A binder for the regulatory protein BlaI from Porphyromonadaceae must cover a largely helical surface on which nonpolar side chains lie among charged ones, displacing water from the former without leaving the latter buried and unpaired. The structures and outcomes described here are all computed, and none is measured.

Target sequence: MIQLTEQEEEIMRLVWSVKEPFTVRDVLWKLPTPQLPYTTLASIVKNIESKGYLSSVLNGKTREYKVLISRNQYMKASIRRLVQNYFQGSYSNLVQQFAQEEYLSPKELQELIDLIEEGKK

Starting minibinder, 73 residues: MIEKLKELLEEIVAQKRGFDPIEEALAYILEYLLSLVEEYIKKGKDDEGVRRRLSLIRRIAEILRERIRRRAQ

The predicted pose of the binder on its target:
């Protein structure tokens, strides 16, 4: 899975919140102020499509998009990448390190690990 | 309420630029878990497992927000 840039992630979070099929204009109306120019947003959406996250068709003169990679799929892949790169491939290691620095109980820690493991399927 | 959690997560994600790897991983975990819960609710499932997941998401989100607030001082 090709990693999105930070800006592409921001846009993709809006994309996952709109109904399919969607247009660039649908995403534009969801942007916080100050908004990106329409043409800049259109270019970002095209790049996200080229990375395999979206597909599109022309409906008349309007390009309509559909999502190929769900929020769940992206977040799981991102978690896996970080765990492999920084936590020796161990989800338990990630959660234990966080618990040592903050407020998770051993029970909450185990519950978090279980939820992550359940979602891998 | 799940809407309040979504607002909290949006606040957290907006400040992602300064995250260390633990914070970044937890932010992705929160987004993933909340998305799973939303799917379950859409399917009409509401059980103890859904409530436990929401409670854990809220707990982790609040820890991250507090961590971000301490850094912003």
């Amino acid at each position: 899975m090709i990693q999105l840039t930070e800006q592409e992630e921001e846009i993709m979070r809006l994309v996952w919140s709109v109904k399919e099929p969607f247009t660039v204009r649908d995403v534009l109306w969801k942007l916080p102020t100050p908004q990106l120019p329409y043409t800049t947003l259109a270019s970002i959406v095209k790049n996200i499509e080229s990375k395999g996250y979206l597909s599109s068709v022309l409906n008349g003169k309007t390009r309509e998009y559909k999502v190929l990679i769900s929020r769940n799929q992206y977040m799981k892949a991102s978690i896996r990448r970080l765990v492999q790169n920084y936590f020796q491939g161990s989800y338990s290691n990630l959660v234990q390190q966080f618990a040592q620095e903050e407020y998770l109980s051993p029970k909450e820690l185990q519950e978090l690990i279980d939820l992550i493991e359940e979602g891998k399927k | 309420m799940i809407e309040k959690l979504k607002e909290l997560l949006e606040e957290i994600v907006a400040q992602k630029r300064g995250f260390d790897p633990i914070e970044e991983a937890l932010a992705y975990i929160l987004e993933y878990l909340l998305s799973l819960v939303e799917e379950y609710i859409k399917k009409g499932k509401d059980d103890e497992g859904v409530r436990r997941r929401l409670s854990l998401i809220r707990r982790i989100a609040e820890i991250l927000r507090e961590r971000i607030r301490r850094r912003a001082q």

## Pro21Met/Tyr32Phe

In binder helix 2, Pro21 rests against target Tyr86 and Phe87, while Tyr32 contacts target Asn72, Met75, Lys76 and Ile79 and hydrogen-bonds to the Gly119 backbone. Pro21Met/Tyr32Phe is expected to lower affinity, so the starting design stands. Met21 loses Phe87, and Phe32 exchanges Met75 and Gly119 for target Leu115 and Ile116. Either the altered packing or the missing hydroxyl could be responsible.

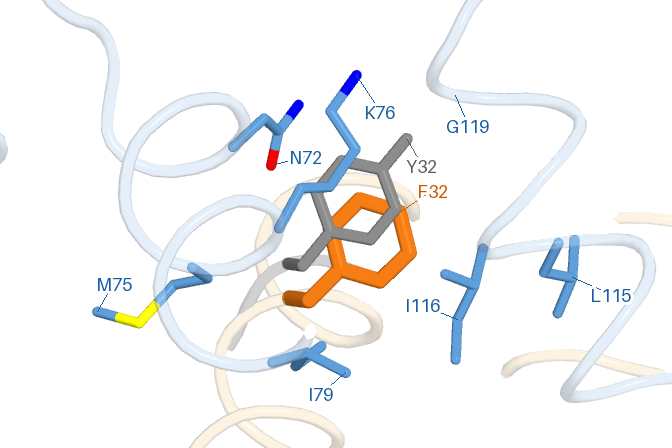
Tyr32Phe near target Asn72, Ile79 and Gly119, with the old side chain gray, the new one orange and target residues blue. Only one of the repeated predictions is pictured each time, with dashes for its possible hydrogen bonds; the text counts only contacts that most of the models share.

## Leu36Ile

Leu36, in binder helix 2, only grazes target Asn72. Predicted binding after Leu36Ile is about the same, and the substitution is not kept. Isoleucine makes equally marginal contact, probably too little for the change in branching to matter.

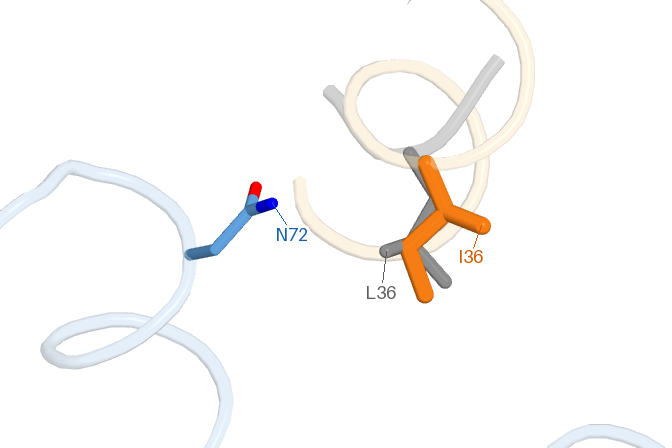
Leu36Ile beside target Asn72.

## Tyr28Met

Tyr28, in binder helix 2, hydrogen-bonds to target Glu9 and lies against Met75, Ser78, Ile79 and Leu82. For Tyr28Met, the prediction is far worse, and tyrosine stays. The variant cannot be placed reliably on the target. Methionine lacks both ring and hydroxyl, suggesting that one or both anchor the binder.

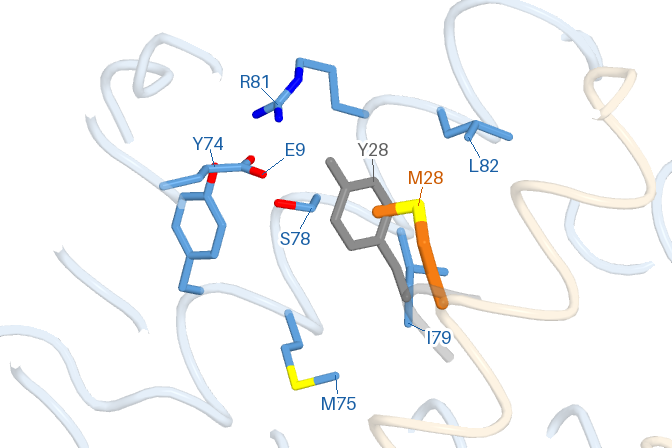
Tyr28Met with target Glu9, Met75, Ile79 and Leu82.

## Arg59Tyr

Arg59, in binder helix 3, forms a salt bridge with target Glu108 and a hydrogen bond to the Tyr103 backbone. When modeled, Arg59Tyr appears to leave binding essentially unaffected and is not adopted. Tyrosine lies against target Leu104 and Glu108, and this packing may offset the lost polar bonds.

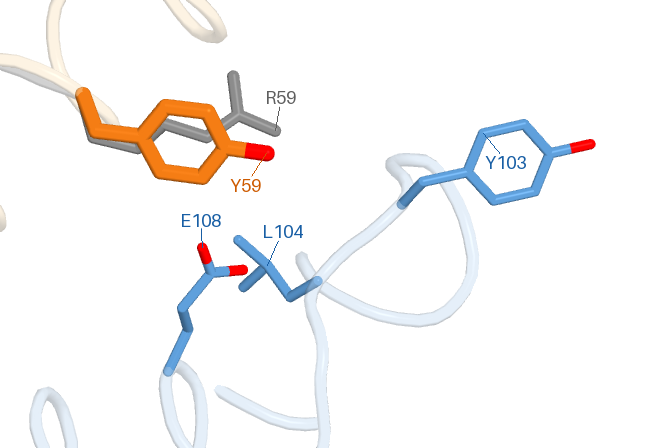
Arg59Tyr near target Tyr103, Leu104 and Glu108.

## Ile22Ala

Ile22, early in binder helix 2, touches target Phe87 and Phe98. When introduced into this binder, Ile22Ala is predicted to improve binding, giving a new best design so far. Alanine touches the same two rings, so the contacts do not explain the gain. Its smaller size or greater preference for helices may help.

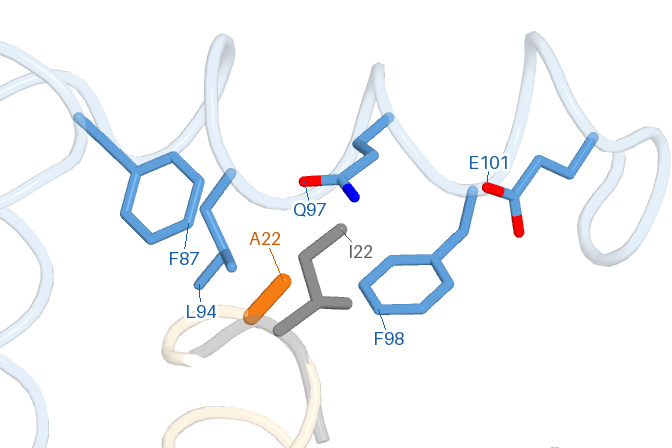
Ile22Ala near target Phe87, Leu94 and Phe98.

## Val13Tyr/Pro21Met

Val13, in binder helix 1, contacts target Arg13, and binder Pro21 meets target Tyr86 and Phe87. Val13Tyr/Pro21Met is expected to lower affinity sharply and is discarded. Tyr13 still reaches Arg13, but both Met21 and binder Ala22 lose Phe87. A second setback involving Pro21Met suggests that proline suits this position, although neither variant isolates it.

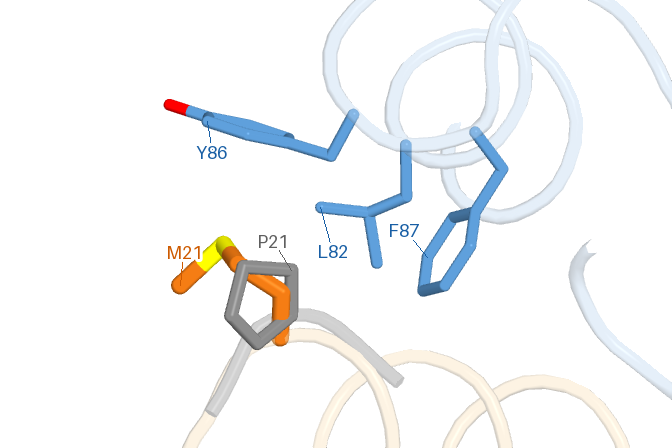
Pro21Met near target Leu82, Tyr86 and Phe87.

## Glu31Lys

Glu31, in binder helix 2, forms a salt bridge with target Arg13 and touches Met75. Predicted binding after Glu31Lys is far weaker, so glutamate remains. No dependable arrangement of the complex emerges. The charge reversal probably turns attraction to Arg13 into repulsion.

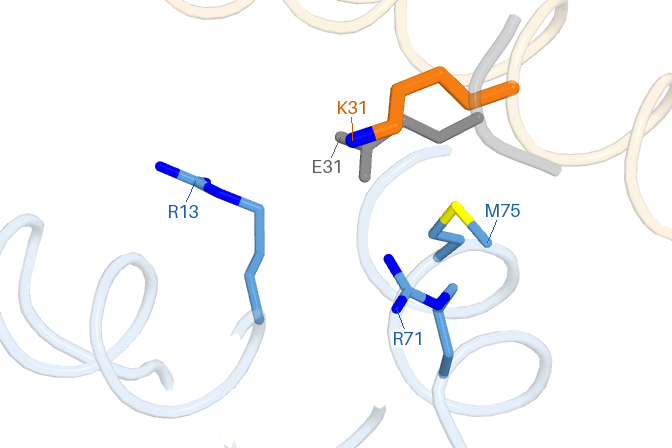
Glu31Lys with target Arg13, Arg71 and Met75.

## Glu66Trp

Glu66, in binder helix 3, scarcely reaches target Tyr103. For Glu66Trp, the computed verdict is no real difference, and the variant is set aside. Tryptophan does settle against Tyr103, but extra contact at this edge of the site seems to be worth little.

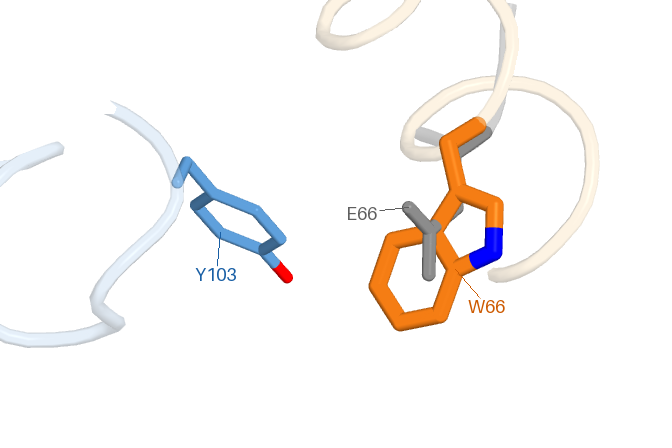
Glu66Trp beside target Tyr103.

## Arg67Thr

Arg67, in binder helix 3, pairs with target Glu101. The modeled substitution Arg67Thr appears to leave binding much as it was and is not retained. Threonine makes no lasting target contact. The salt bridge may be dispensable, or offset by new bonds from binder Arg17 and Arg70 to target Glu6 and Tyr103, respectively.

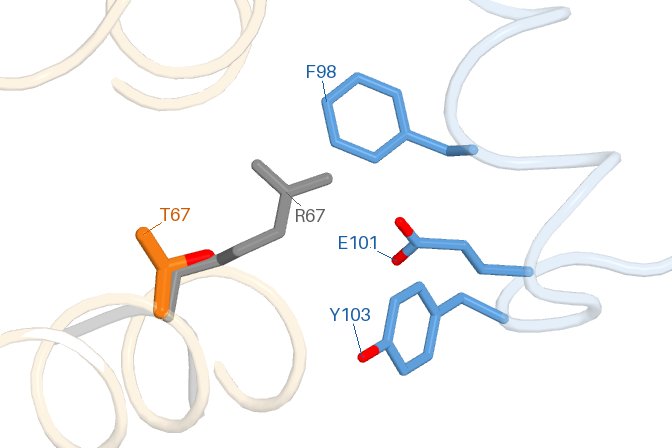
Arg67Thr with target Phe98, Glu101 and Tyr103.

## Leu33His

Leu33, in binder helix 2, leans on target Leu115. Introducing Leu33His is predicted to improve binding, and it joins Ile22Ala in the best design so far. Histidine preserves that contact, reaches target Glu118 and hydrogen-bonds to the Leu115 backbone. A compact polar ring plausibly suits this boundary between nonpolar and charged surface.

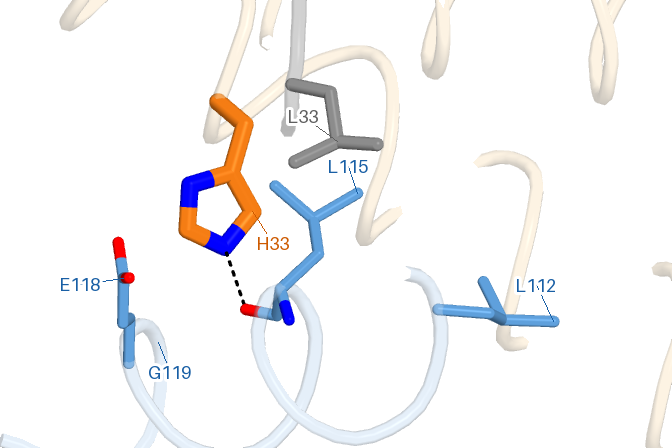
Leu33His near target Leu115 and Glu118.

## His33Tyr/Ile60Met

Binder His33 engages target Leu115 and Glu118, while Ile60, in binder helix 3, touches target Phe98 and Leu112. His33Tyr/Ile60Met is expected to lower affinity and is dropped. Tyr33 hydrogen-bonds to the target backbone at Leu115, Ile116 and Gly119 but loses Glu118, and both Met60 and binder Ile63 lose Phe98. The lost packing may outweigh the added bonds, though neither substitution can be blamed alone.

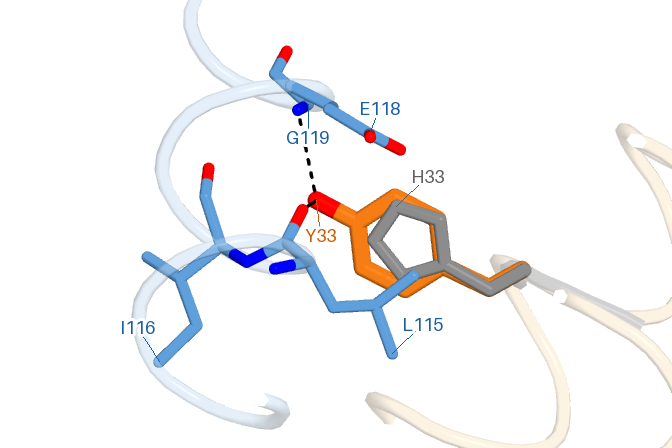
His33Tyr near target Leu115, Ile116, Glu118 and Gly119.

## Leu64Ala

Leu64, in binder helix 3, just brushes target Phe98. Computed binding after Leu64Ala is weaker, so leucine stays. Alanine has no persistent target contact, and contacts shift as far away as binder Val13, which loses target Arg13. Leucine may therefore help hold the binder's helices in position.

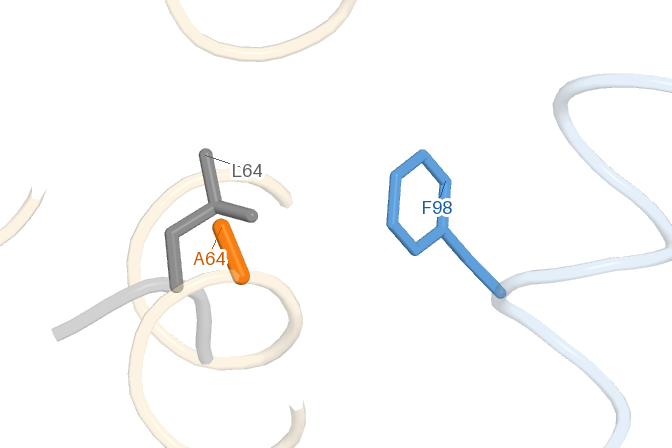
Leu64Ala with target Phe98.

## Tyr28Gln

Binder Tyr28 bonds to target Glu9 and here contacts Tyr74, Met75, Ser78, Ile79 and Leu82. For Tyr28Gln, the prediction is far worse, and the variant is rejected. Glutamine retains only Ile79, and binder Lys16 loses its salt bridge to Glu9. Since neither nonpolar methionine nor polar glutamine serves, the site probably favors a broad ring with a hydrogen-bonding tip.

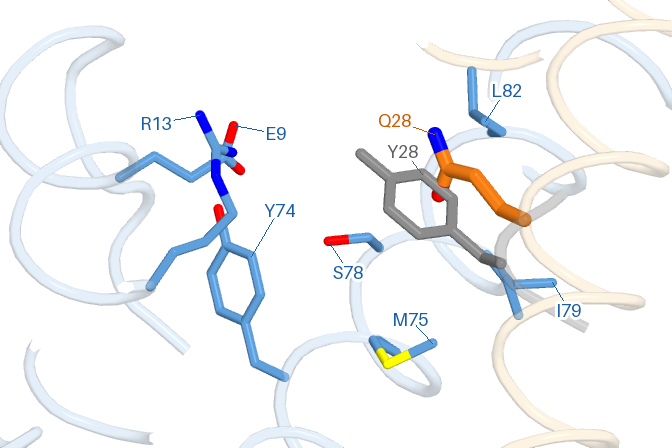
Tyr28Gln with target Glu9, Met75, Ile79 and Leu82.

## Arg67Lys

In the best design so far, binder Arg67 pairs with target Glu101 and Glu102, touches Phe98 and bonds to its backbone. As modeled, Arg67Lys appears to leave binding largely unaffected and is not carried forward. Lysine keeps both salt bridges but loses Phe98. Together with the threonine variant, this suggests a tolerant position.

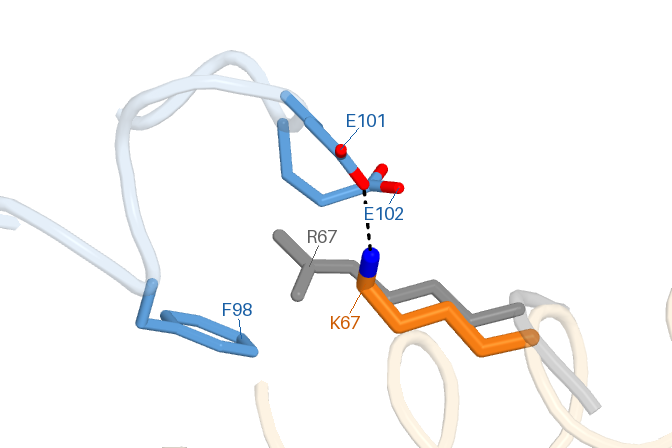
Arg67Lys near target Phe98, Glu101 and Glu102.

## Leu56Tyr

Leu56, in binder helix 3, sits against target Glu111 and Leu115. When introduced, Leu56Tyr has almost no predicted effect on binding, and leucine is retained. Tyrosine meets target Glu108 and Leu112 instead, apparently trading one patch for another of similar value.

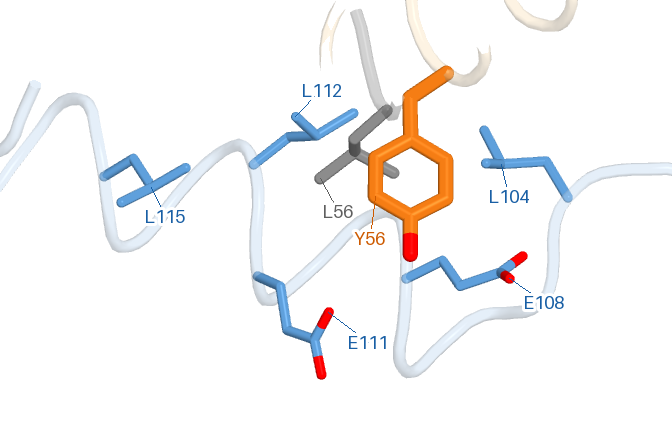
Leu56Tyr near target Glu108, Glu111, Leu112 and Leu115.

## Glu24Gln/Ile29Met

In binder helix 2, Glu24 touches target Leu82, and Ile29 contacts target Ile79 and Ile116. Glu24Gln/Ile29Met is expected to raise affinity, and both substitutions are kept. Gln24 only skims Leu82, while Met29 leaves Ile79 and spans target Leu112, Leu115 and Ile116. Flexible methionine may fit this cluster better, and removing a charge beside Leu82 may also help, but their effects cannot be separated.

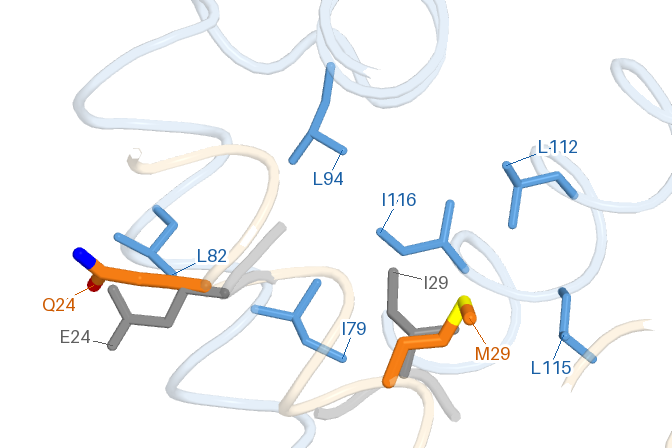
Glu24Gln/Ile29Met near target Ile79, Leu82, Leu112, Leu115 and Ile116.

## The resulting design

The best design overall carries Ile22Ala/Glu24Gln/Ile29Met/Leu33His. It is predicted to bind far better than the starting design, and its interface is modeled with confidence.

Final sequence: MIEKLKELLEEIVAQKRGFDPAEQALAYMLEYHLSLVEEYIKKGKDDEGVRRRLSLIRRIAEILRERIRRRAQ

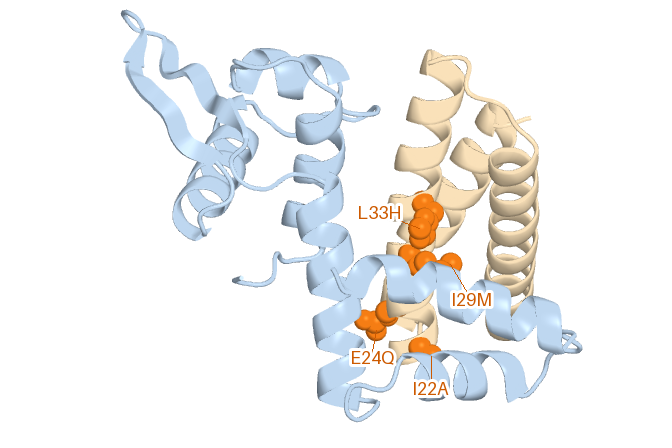
The final complex, with the target pale blue, the binder pale orange and side chains that differ from the start as orange spheres.

The predictions favor an interface carried by binder helix 2, with tyrosine at 28 bonding to target Glu9 and glutamate at 31 facing target Arg13. They also favor a small residue at 22, histidine at 33 to engage the target backbone and, as a pair, neutral glutamine at 24 with flexible, nonpolar methionine at 29. Binder helix 3 appears to need nonpolar bulk near target Phe98, notably Leu64. Binder Val13, Pro21, Tyr32 and Ile60 seem worth preserving, though that evidence comes only from paired substitutions.

Binder positions 36, 56, 59, 66 and 67 tolerate the replacements tried, without predicted gain. The changes that the predictions most clearly advise against are replacing the tyrosine at 28, reversing the charge at 31 and, less severely, truncating the leucine at 64.